Side-chain changes in a nanobody modelled on a nematode CUB domain

The surface of the target covered by the binder was a mixed one: a greasy strip of leucine, isoleucine, methionine and proline side chains, bordered by arginines and a lysine and interrupted by a few acidic residues and exposed backbone. The target was a CUB domain-containing protein from the root-knot nematode Meloidogyne, and the sequence used may represent one domain of it. The binder was a nanobody, a single antibody domain that contacts its target mainly through three loops, CDR1, CDR2 and CDR3. Every structure and every binding outcome described here was computed; none was measured.

Target sequence: MKHALEYLTITGTSSEQNELTGTIGNDDFTSREFSSCHWHLQAPQGKLIELEVVRLGSQTSCHEACFYGNVEFKLRADFTRTGIRMCCQSDIPPTGLKLLSETNLVVLSLYTRKGTQTFTLRHRYI

Starting nanobody: DVQLQESGGGLVQAGGSLRLSCAASGSSSDAYSMGWWRQAPGKEREFVARIFVGGPAELADSVKGRFTISIDSAENTLALQMNRLKPEDTAVYYCFALLDRWYWGQGTQVTVSS

Residues were numbered sequentially along each chain as shown, not by an antibody scheme. In the starting model, Tyr32 of CDR1 lay on the target's Leu75, Arg76 and Ile84, while Asp30 formed a salt bridge with Arg81. Phe52 of CDR2 covered Lys98, Leu99 and Leu100, and Glu58 paired with Lys98. In CDR3, Leu98 met Ile84, and Trp102 sat among Met86, Pro93 and Leu97. The framework residues Trp37 and Phe47 rested against Pro93 and Thr95. Each variant below was compared with the best design up to that point, called the reference.

The first variant carried two changes, Tyr32→Gln in CDR1 and Pro56→Phe in CDR2. Upon these changes, the complex with the target was predicted to form more readily, and the pair became the reference. Gln32 gave up the contacts with Leu75 and Ile84, stayed against Arg76 and hydrogen-bonded to the backbone of Leu100. Phe56 found no steady partner. The nanobody also shifted, bringing Trp37 onto Pro94. The polar Gln32 probably suited the exposed backbone, but the two changes were not separated.

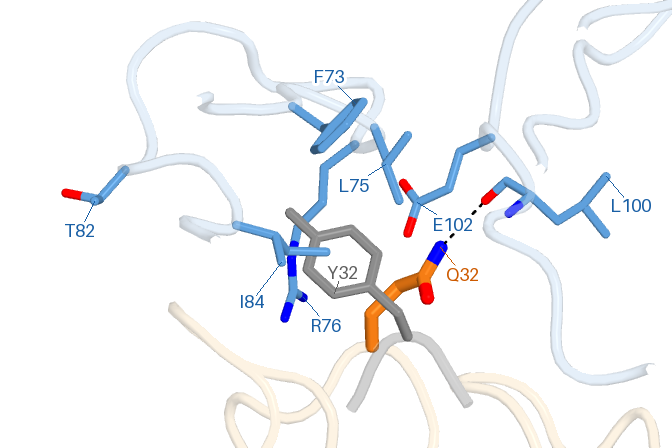
Tyr32→Gln, with the old side chain in gray, the new one in orange and the target's residues, including Leu75, Arg76, Ile84 and Leu100, in blue. These views use one predicted model apiece and draw its polar contacts as dashes; the text follows the consensus of the predictions, so the two can differ.

The next variant carried Trp102→Ser in CDR3. The complex between the target and this variant was predicted to bind more tightly than the reference, which it replaced. Trp102 had lain across Met86, Pro93, Leu97 and Leu99 of the target. Ser102 lost all of that packing and instead hydrogen-bonded to the backbone of Asp91. The pose shifted, and Gln32 regained Leu75 and Ile84. A small hydroxyl group may have met the polar backbone here without the bulk of an indole ring.

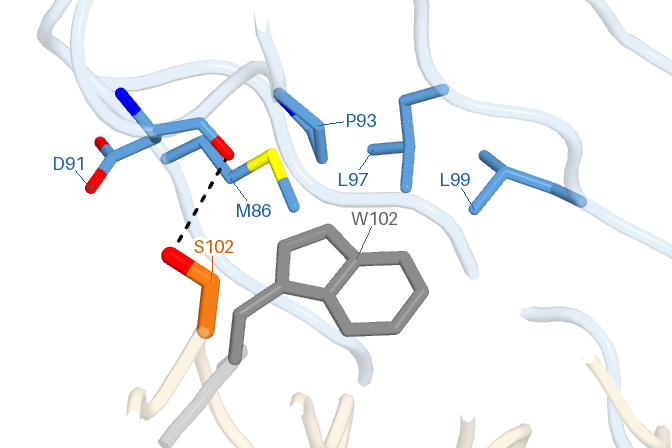
Trp102→Ser, shown with the target's Met86, Asp91, Pro93, Leu97 and Leu99.

In the following variant, Phe96→Arg was introduced in CDR3. The predicted affinity conferred by this change trailed that of the reference by a large margin, so the reference stayed. Phe96 had rested on the target's Pro93 and Leu97, two nonpolar residues. No reliable position could be modelled for the variant, so its contacts cannot be described. A plausible reason is that a charged side chain was poorly matched to a greasy site that an aromatic ring had filled.

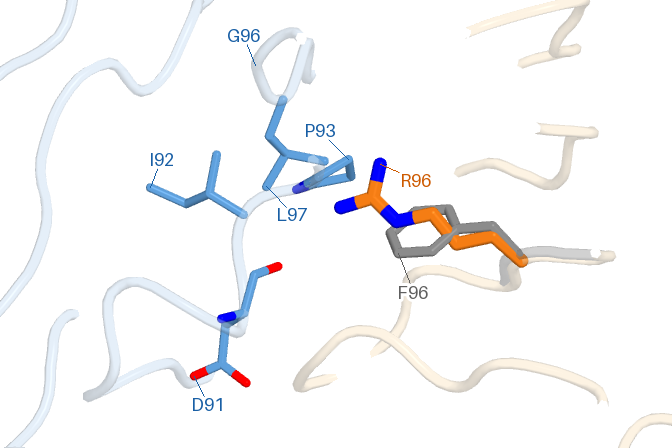
Phe96→Arg, with the variant laid onto the earlier design's pose, near the target's Asp91, Ile92, Pro93, Gly96 and Leu97.

Phe52→His, in CDR2, was examined alone. This variant's predicted affinity probably sank far below that of the reference, which was kept. Phe52 had covered the target's Lys98, Leu99 and Leu100, whereas His52 reached only Leu100. The smaller, more polar imidazole ring probably covered this nonpolar patch less well than the phenyl ring.

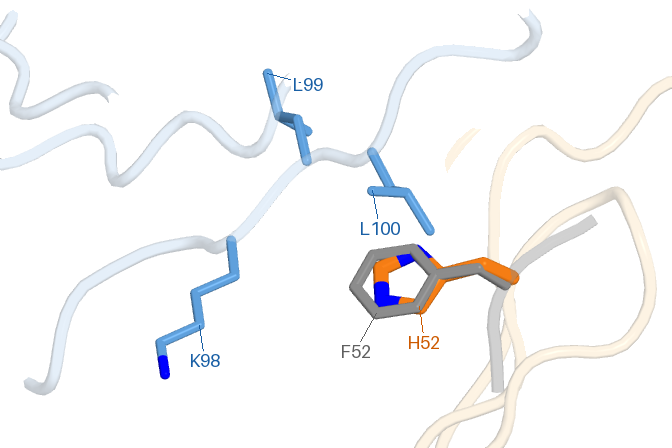
Phe52→His, shown with the target's Lys98, Leu99 and Leu100.

Another variant combined Phe56→Val in CDR2 with Leu98→Gly in CDR3. Upon these changes, the complex was predicted to form far less readily, and the reference was unchanged. Phe56 had touched Leu100 and Ile126 of the target, and Leu98 had packed against Ile84 and Leu97. The variant's own pose was too uncertain to read. Glycine has no side chain with which to replace leucine's nonpolar contacts, which may have contributed, although the share of each change remained unknown.

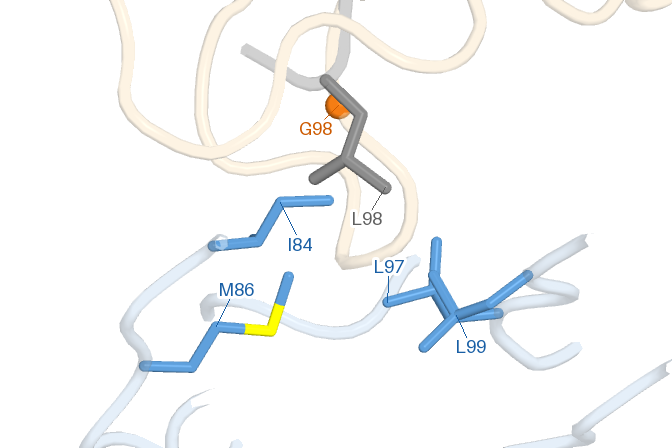
Leu98→Gly, with the variant laid onto the earlier design's pose, near the target's Ile84, Met86, Leu97 and Leu99.

Three changes came next: Gln32→His in CDR1, with Phe52→Tyr and Val53→Arg in CDR2. The complex between the target and this triple variant was predicted to bind more tightly than the reference, and the variant took its place. His32 kept the hydrogen bond to the backbone of Leu100 and packed on Leu75, Ile84, Leu99 and Leu100. Tyr52 kept Leu99 and Leu100 but lost Lys98. Arg53 formed a salt bridge with Glu102, where Val53 had made almost no contact, though it also lay near the like-charged Arg76. The new charge pair may have helped, but the three effects could not be told apart.

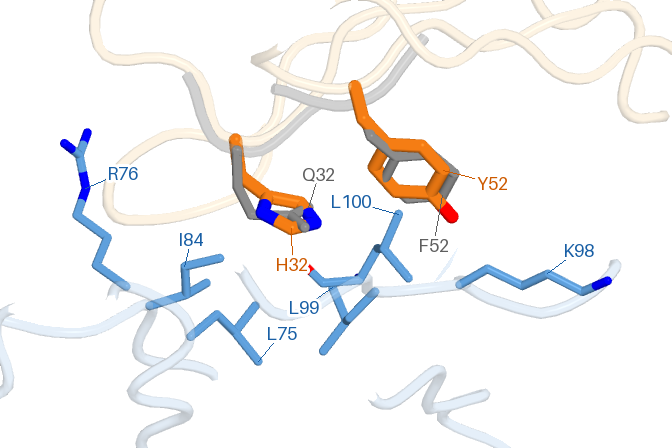
Gln32→His and Phe52→Tyr, shown with the target's Leu75, Arg76, Ile84, Lys98, Leu99 and Leu100.

The next pair was His32→Asn in CDR1 and Ser102→Phe in CDR3. The predicted affinity conferred by these changes trailed that of the reference, which was retained. Asn32 kept the hydrogen bond to the backbone of Leu100 but lost His32's packing on Leu75, Ile84, Leu99 and Leu100. Phe102 gained Pro93 and Leu97 at the cost of Ser102's hydrogen bond to the backbone of Asp91. The backbone pairing between the binder's Asp100 and the target's Arg85 was also lost. Asparagine, lacking a ring, probably covered the nonpolar residues too thinly.

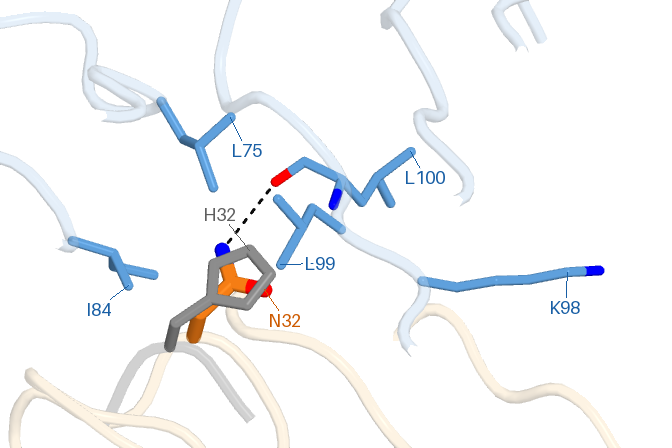
His32→Asn, shown with the target's Leu75, Ile84, Lys98, Leu99 and Leu100.

Tyr52→Glu in CDR2 was then paired with Leu99→Phe in CDR3. This variant's predicted affinity probably sank far below that of the reference, which was kept. Tyr52 had packed on Leu99 and Leu100 of the target; Glu52 lost both and only grazed Lys98, without forming a salt bridge. Residue 99 of the binder made slight contact with Ile84 before and after. As the pose shifted, His32 also lost its hydrogen bond to the backbone of Leu100. A charged carboxylate was probably a poor substitute for an aromatic ring beside two leucines.

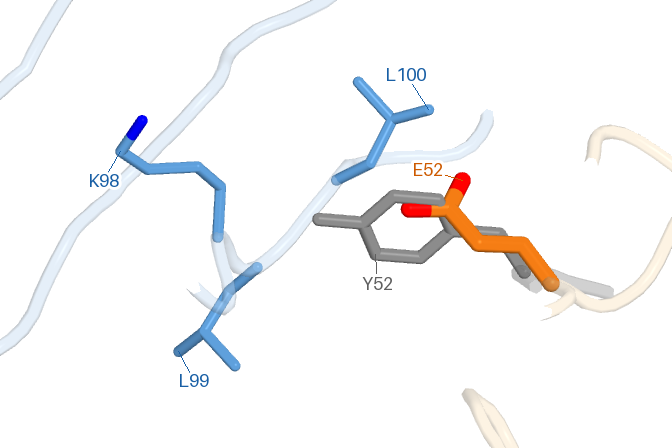
Tyr52→Glu, shown with the target's Lys98, Leu99 and Leu100.

Two changes in CDR1, Asp30→Gly and His32→Ile, were made together. Upon them, the complex was predicted to form far less readily, and the reference stood. Asp30 had formed salt bridges with the target's Arg76 and Arg81, and its backbone had hydrogen-bonded to Arg76. His32 had combined nonpolar packing with a hydrogen bond to the backbone of Leu100. The variant gave no dependable pose. Glycine cannot supply the negative charge that had faced two arginines, a likely part of the loss, but the pair was not separated.

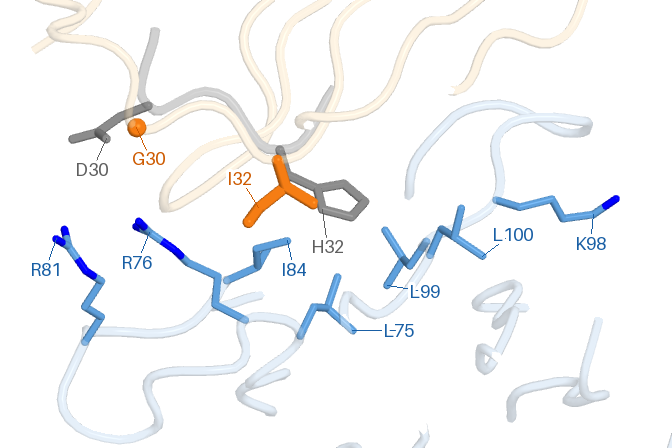
Asp30→Gly and His32→Ile, shown with the target's Leu75, Arg76, Arg81, Ile84, Lys98, Leu99 and Leu100.

Phe56→Pro in CDR2, which restored the starting residue, was joined by Leu99→Met in CDR3. The complex between the target and this variant was predicted to bind more tightly than the reference, and it was carried forward. Phe56 had touched Leu100, whereas Pro56 had no steady contact. Met99, like Leu99, met Ile84 only slightly. The clearer differences came from a shift in pose: Trp37 gained Pro94, Leu97 and a hydrogen bond to the backbone of Thr95, while His32 lost Leu100. The direct contacts of the two changed residues did not explain the result.

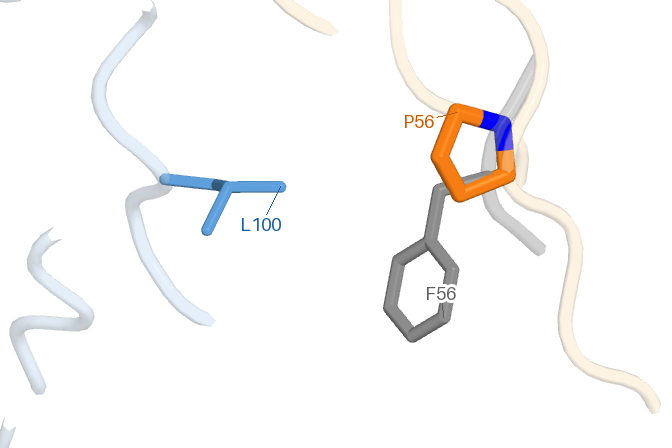
Phe56→Pro, shown with the target's Leu100.

The neighboring changes Tyr52→His and Arg53→His, both in CDR2, were tested together. The predicted affinity they conferred trailed that of the reference, which remained in place. Tyr52 had packed on Lys98 and Leu100 and hydrogen-bonded to the backbone of Lys98; His52 kept only Leu100. Arg53 had formed a salt bridge with Glu102 and packed on Arg76, but His53 had no steady contact. His32 also lost its hydrogen bond to the backbone of Leu100. The shorter histidines probably reached less of the target at both positions.

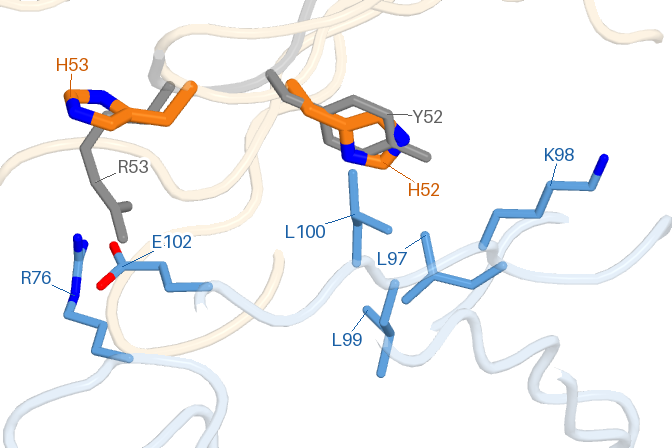
Tyr52→His and Arg53→His, shown with the target's Arg76, Leu97, Lys98, Leu99, Leu100 and Glu102.

His32→Ile in CDR1 was next combined with Ser102→Tyr in CDR3. This variant's predicted affinity probably sank far below that of the reference, which was retained. The nanobody adopted a different pose. Ile32 moved from the Leu75 and Ile84 region to Met86 and Pro93, while Tyr102 packed on Ala65, Cys66 and Asp91 and hydrogen-bonded to Asp91. Isoleucine could not replace the side-chain hydrogen bond of His32, and the larger Tyr102 may have been hard to accommodate. With both changed, neither could be held responsible.

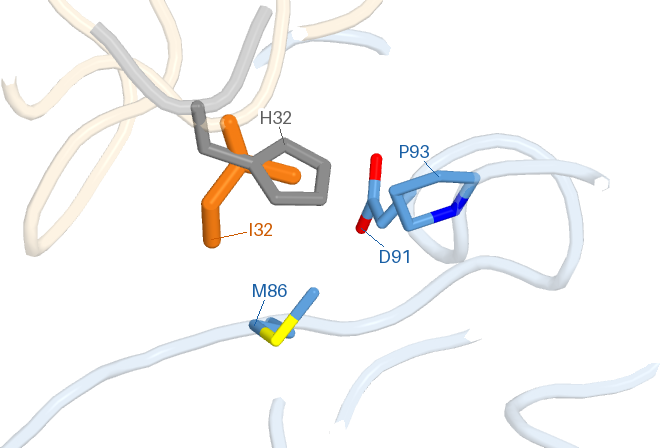
His32→Ile, with the old binder laid onto the new pose, near the target's Met86, Asp91 and Pro93.

A further variant carried His32→Gln in CDR1 and Tyr52→Ile in CDR2. Upon these changes, the complex was predicted to form less readily, and the reference was kept. Gln32 retained Leu75, Ile84 and the hydrogen bond to the backbone of Leu100, losing only Leu99. Ile52 kept Lys98 but lost Leu100 and Tyr52's hydrogen bond to the backbone of Lys98. Trp37 also lost its hydrogen bond to the backbone of Thr95. Isoleucine has neither a ring nor a hydroxyl group, which may account for part of the decline.

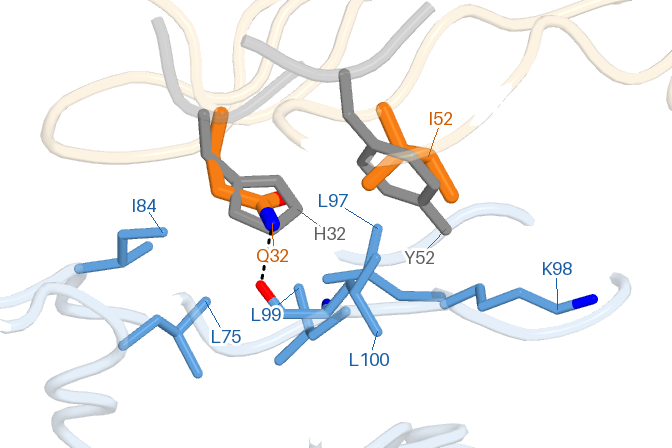
His32→Gln and Tyr52→Ile, shown with the target's Leu75, Ile84, Leu97, Lys98, Leu99 and Leu100.

Ser33→Arg, in CDR1, was made alone. The complex between the target and this variant was predicted to bind far less tightly than the reference, which did not change. Ser33 had been a small residue resting against Leu97 of the target. The variant yielded no trustworthy pose, so the fate of that contact was unknown. The long, charged arginine was probably too large and too polar for the space serine had occupied.

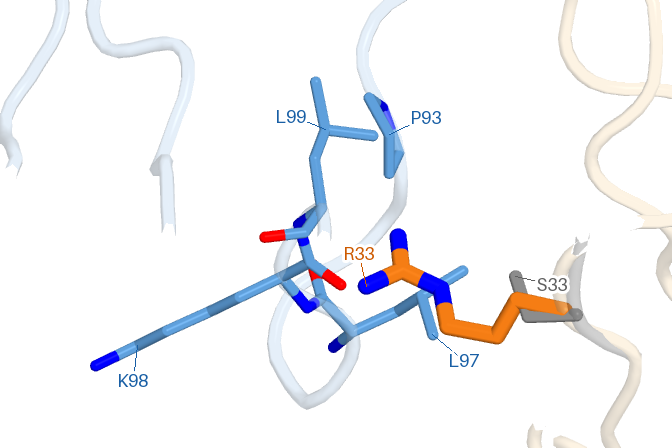
Ser33→Arg, with the variant laid onto the earlier design's pose, near the target's Pro93, Leu97, Lys98 and Leu99.

Ser102→Asn tested a modest enlargement in CDR3. The predicted affinity conferred by this change trailed that of the reference, which was kept. Asn102 stayed against Asp91 and hydrogen-bonded to the backbone of Ser90, Asp91 and Ile92, where Ser102 had bonded only to that of Asp91. Meanwhile, the neighboring Arg101 lost its hydrogen bonds to the backbone of Glu64 and Arg85. The larger side chain may have gained its own bonds at its neighbor's expense.

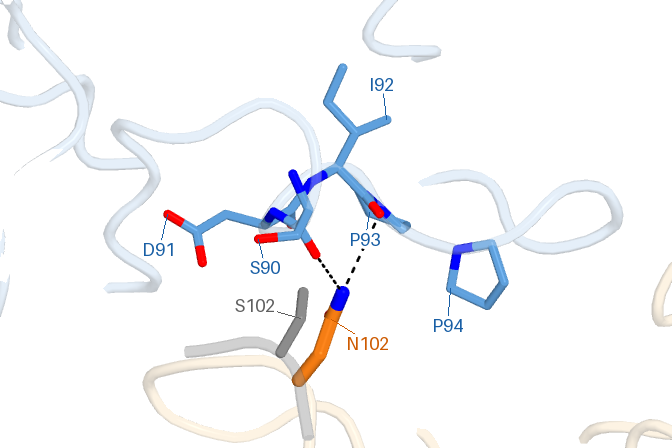
Ser102→Asn, shown with the target's Ser90, Asp91, Ile92, Pro93 and Pro94.

Two CDR3 changes, Met99→Leu and Ser102→Trp, returned both positions to their starting residues. This variant's predicted affinity probably sank below that of the reference, which held its place. Trp102 kept the hydrogen bond to the backbone of Asp91 and added packing on Met86 and Leu97. Leu99 touched Ile84 as lightly as Met99 had. However, the pose shifted, and Trp37 lost Pro94, Leu97 and its hydrogen bond to the backbone of Thr95. The bulky indole may have disturbed that arrangement, although a contribution from Leu99 could not be excluded.

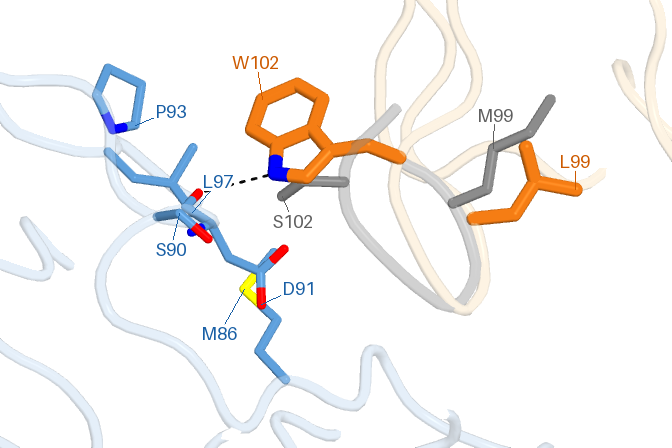
Ser102→Trp and Met99→Leu, shown with the target's Met86, Ser90, Asp91, Pro93 and Leu97.

Tyr52→Glu in CDR2 was also paired with Arg101→Trp in CDR3. Upon these changes, the complex was predicted to form far less readily, and the reference was again retained. Glu52 lost Leu100 and the hydrogen bond to the backbone of Lys98, which it now only brushed. Arg101 had formed a salt bridge with Asp91 and hydrogen bonds to the backbone of Glu64 and Arg85; Trp101 kept only the packing on Cys66 and Arg85. Tryptophan has no positive charge to pair with Asp91, a probable part of the loss, but the two changes were not isolated.

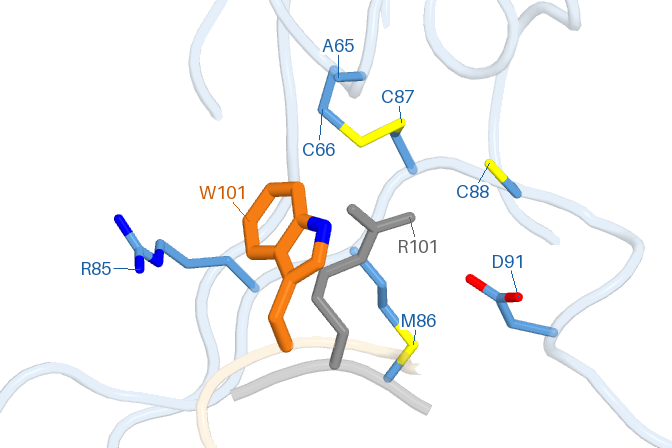
Arg101→Trp, shown with the target's Ala65, Cys66, Arg85, Met86, Cys87, Cys88 and Asp91.

The overall best was therefore the variant that had introduced Pro56 and Met99. It differed from the starting nanobody by Tyr32→His, Phe52→Tyr, Val53→Arg, Leu99→Met and Trp102→Ser, and its predicted affinity was far higher.

Best nanobody: DVQLQESGGGLVQAGGSLRLSCAASGSSSDAHSMGWWRQAPGKEREFVARIYRGGPAELADSVKGRFTISIDSAENTLALQMNRLKPEDTAVYYCFALMDRSYWGQGTQVTVSS

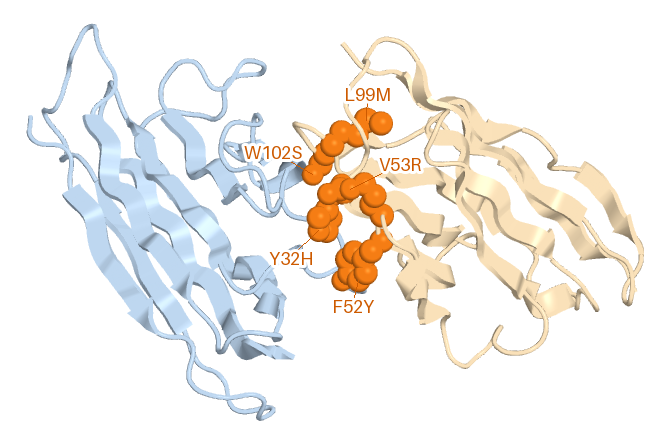
The whole final complex, with the target in pale blue, the binder in pale orange and the side chains that differ from the start as orange spheres.

Taken together, the predictions favored a binder that matched both the greasy strip and its charged border. At position 52, they favored an aromatic ring over Lys98 and Leu100: histidine alone was much worse than phenylalanine, and histidine, isoleucine and glutamate all appeared in weaker variants. Position 32 seemed to want a side chain that could pack near Leu75 and Ile84 while hydrogen-bonding to the backbone of Leu100. Histidine did both, although its replacements were never tested alone. Phe96 and Leu98 supplied nonpolar contacts with Pro94, Leu97 and Ile84. Arginine at 96 was strongly disfavored, as was glycine at 98, though the latter came with a second change.

Small residues were favored at 33 and 102. Serine at 102 outperformed tryptophan and asparagine in single changes, and larger aromatic residues there also fared worse in combinations. More hydrogen bonds or more packing at that one position did not guarantee a better prediction. Around the border, the best model paired Asp30 with Arg76, Arg53 with Glu102 and Arg101 with Asp91. Keeping these charges is sensible, but their separate value remained untested. Positions 56 and 99 gave no firm rule, since their contacts were slight or unsteady. The predictions therefore advised against placing charge on the leucine and proline patch, bulk at 33 or 102, or any change that cost Trp37 its place beside Thr95 and Leu97.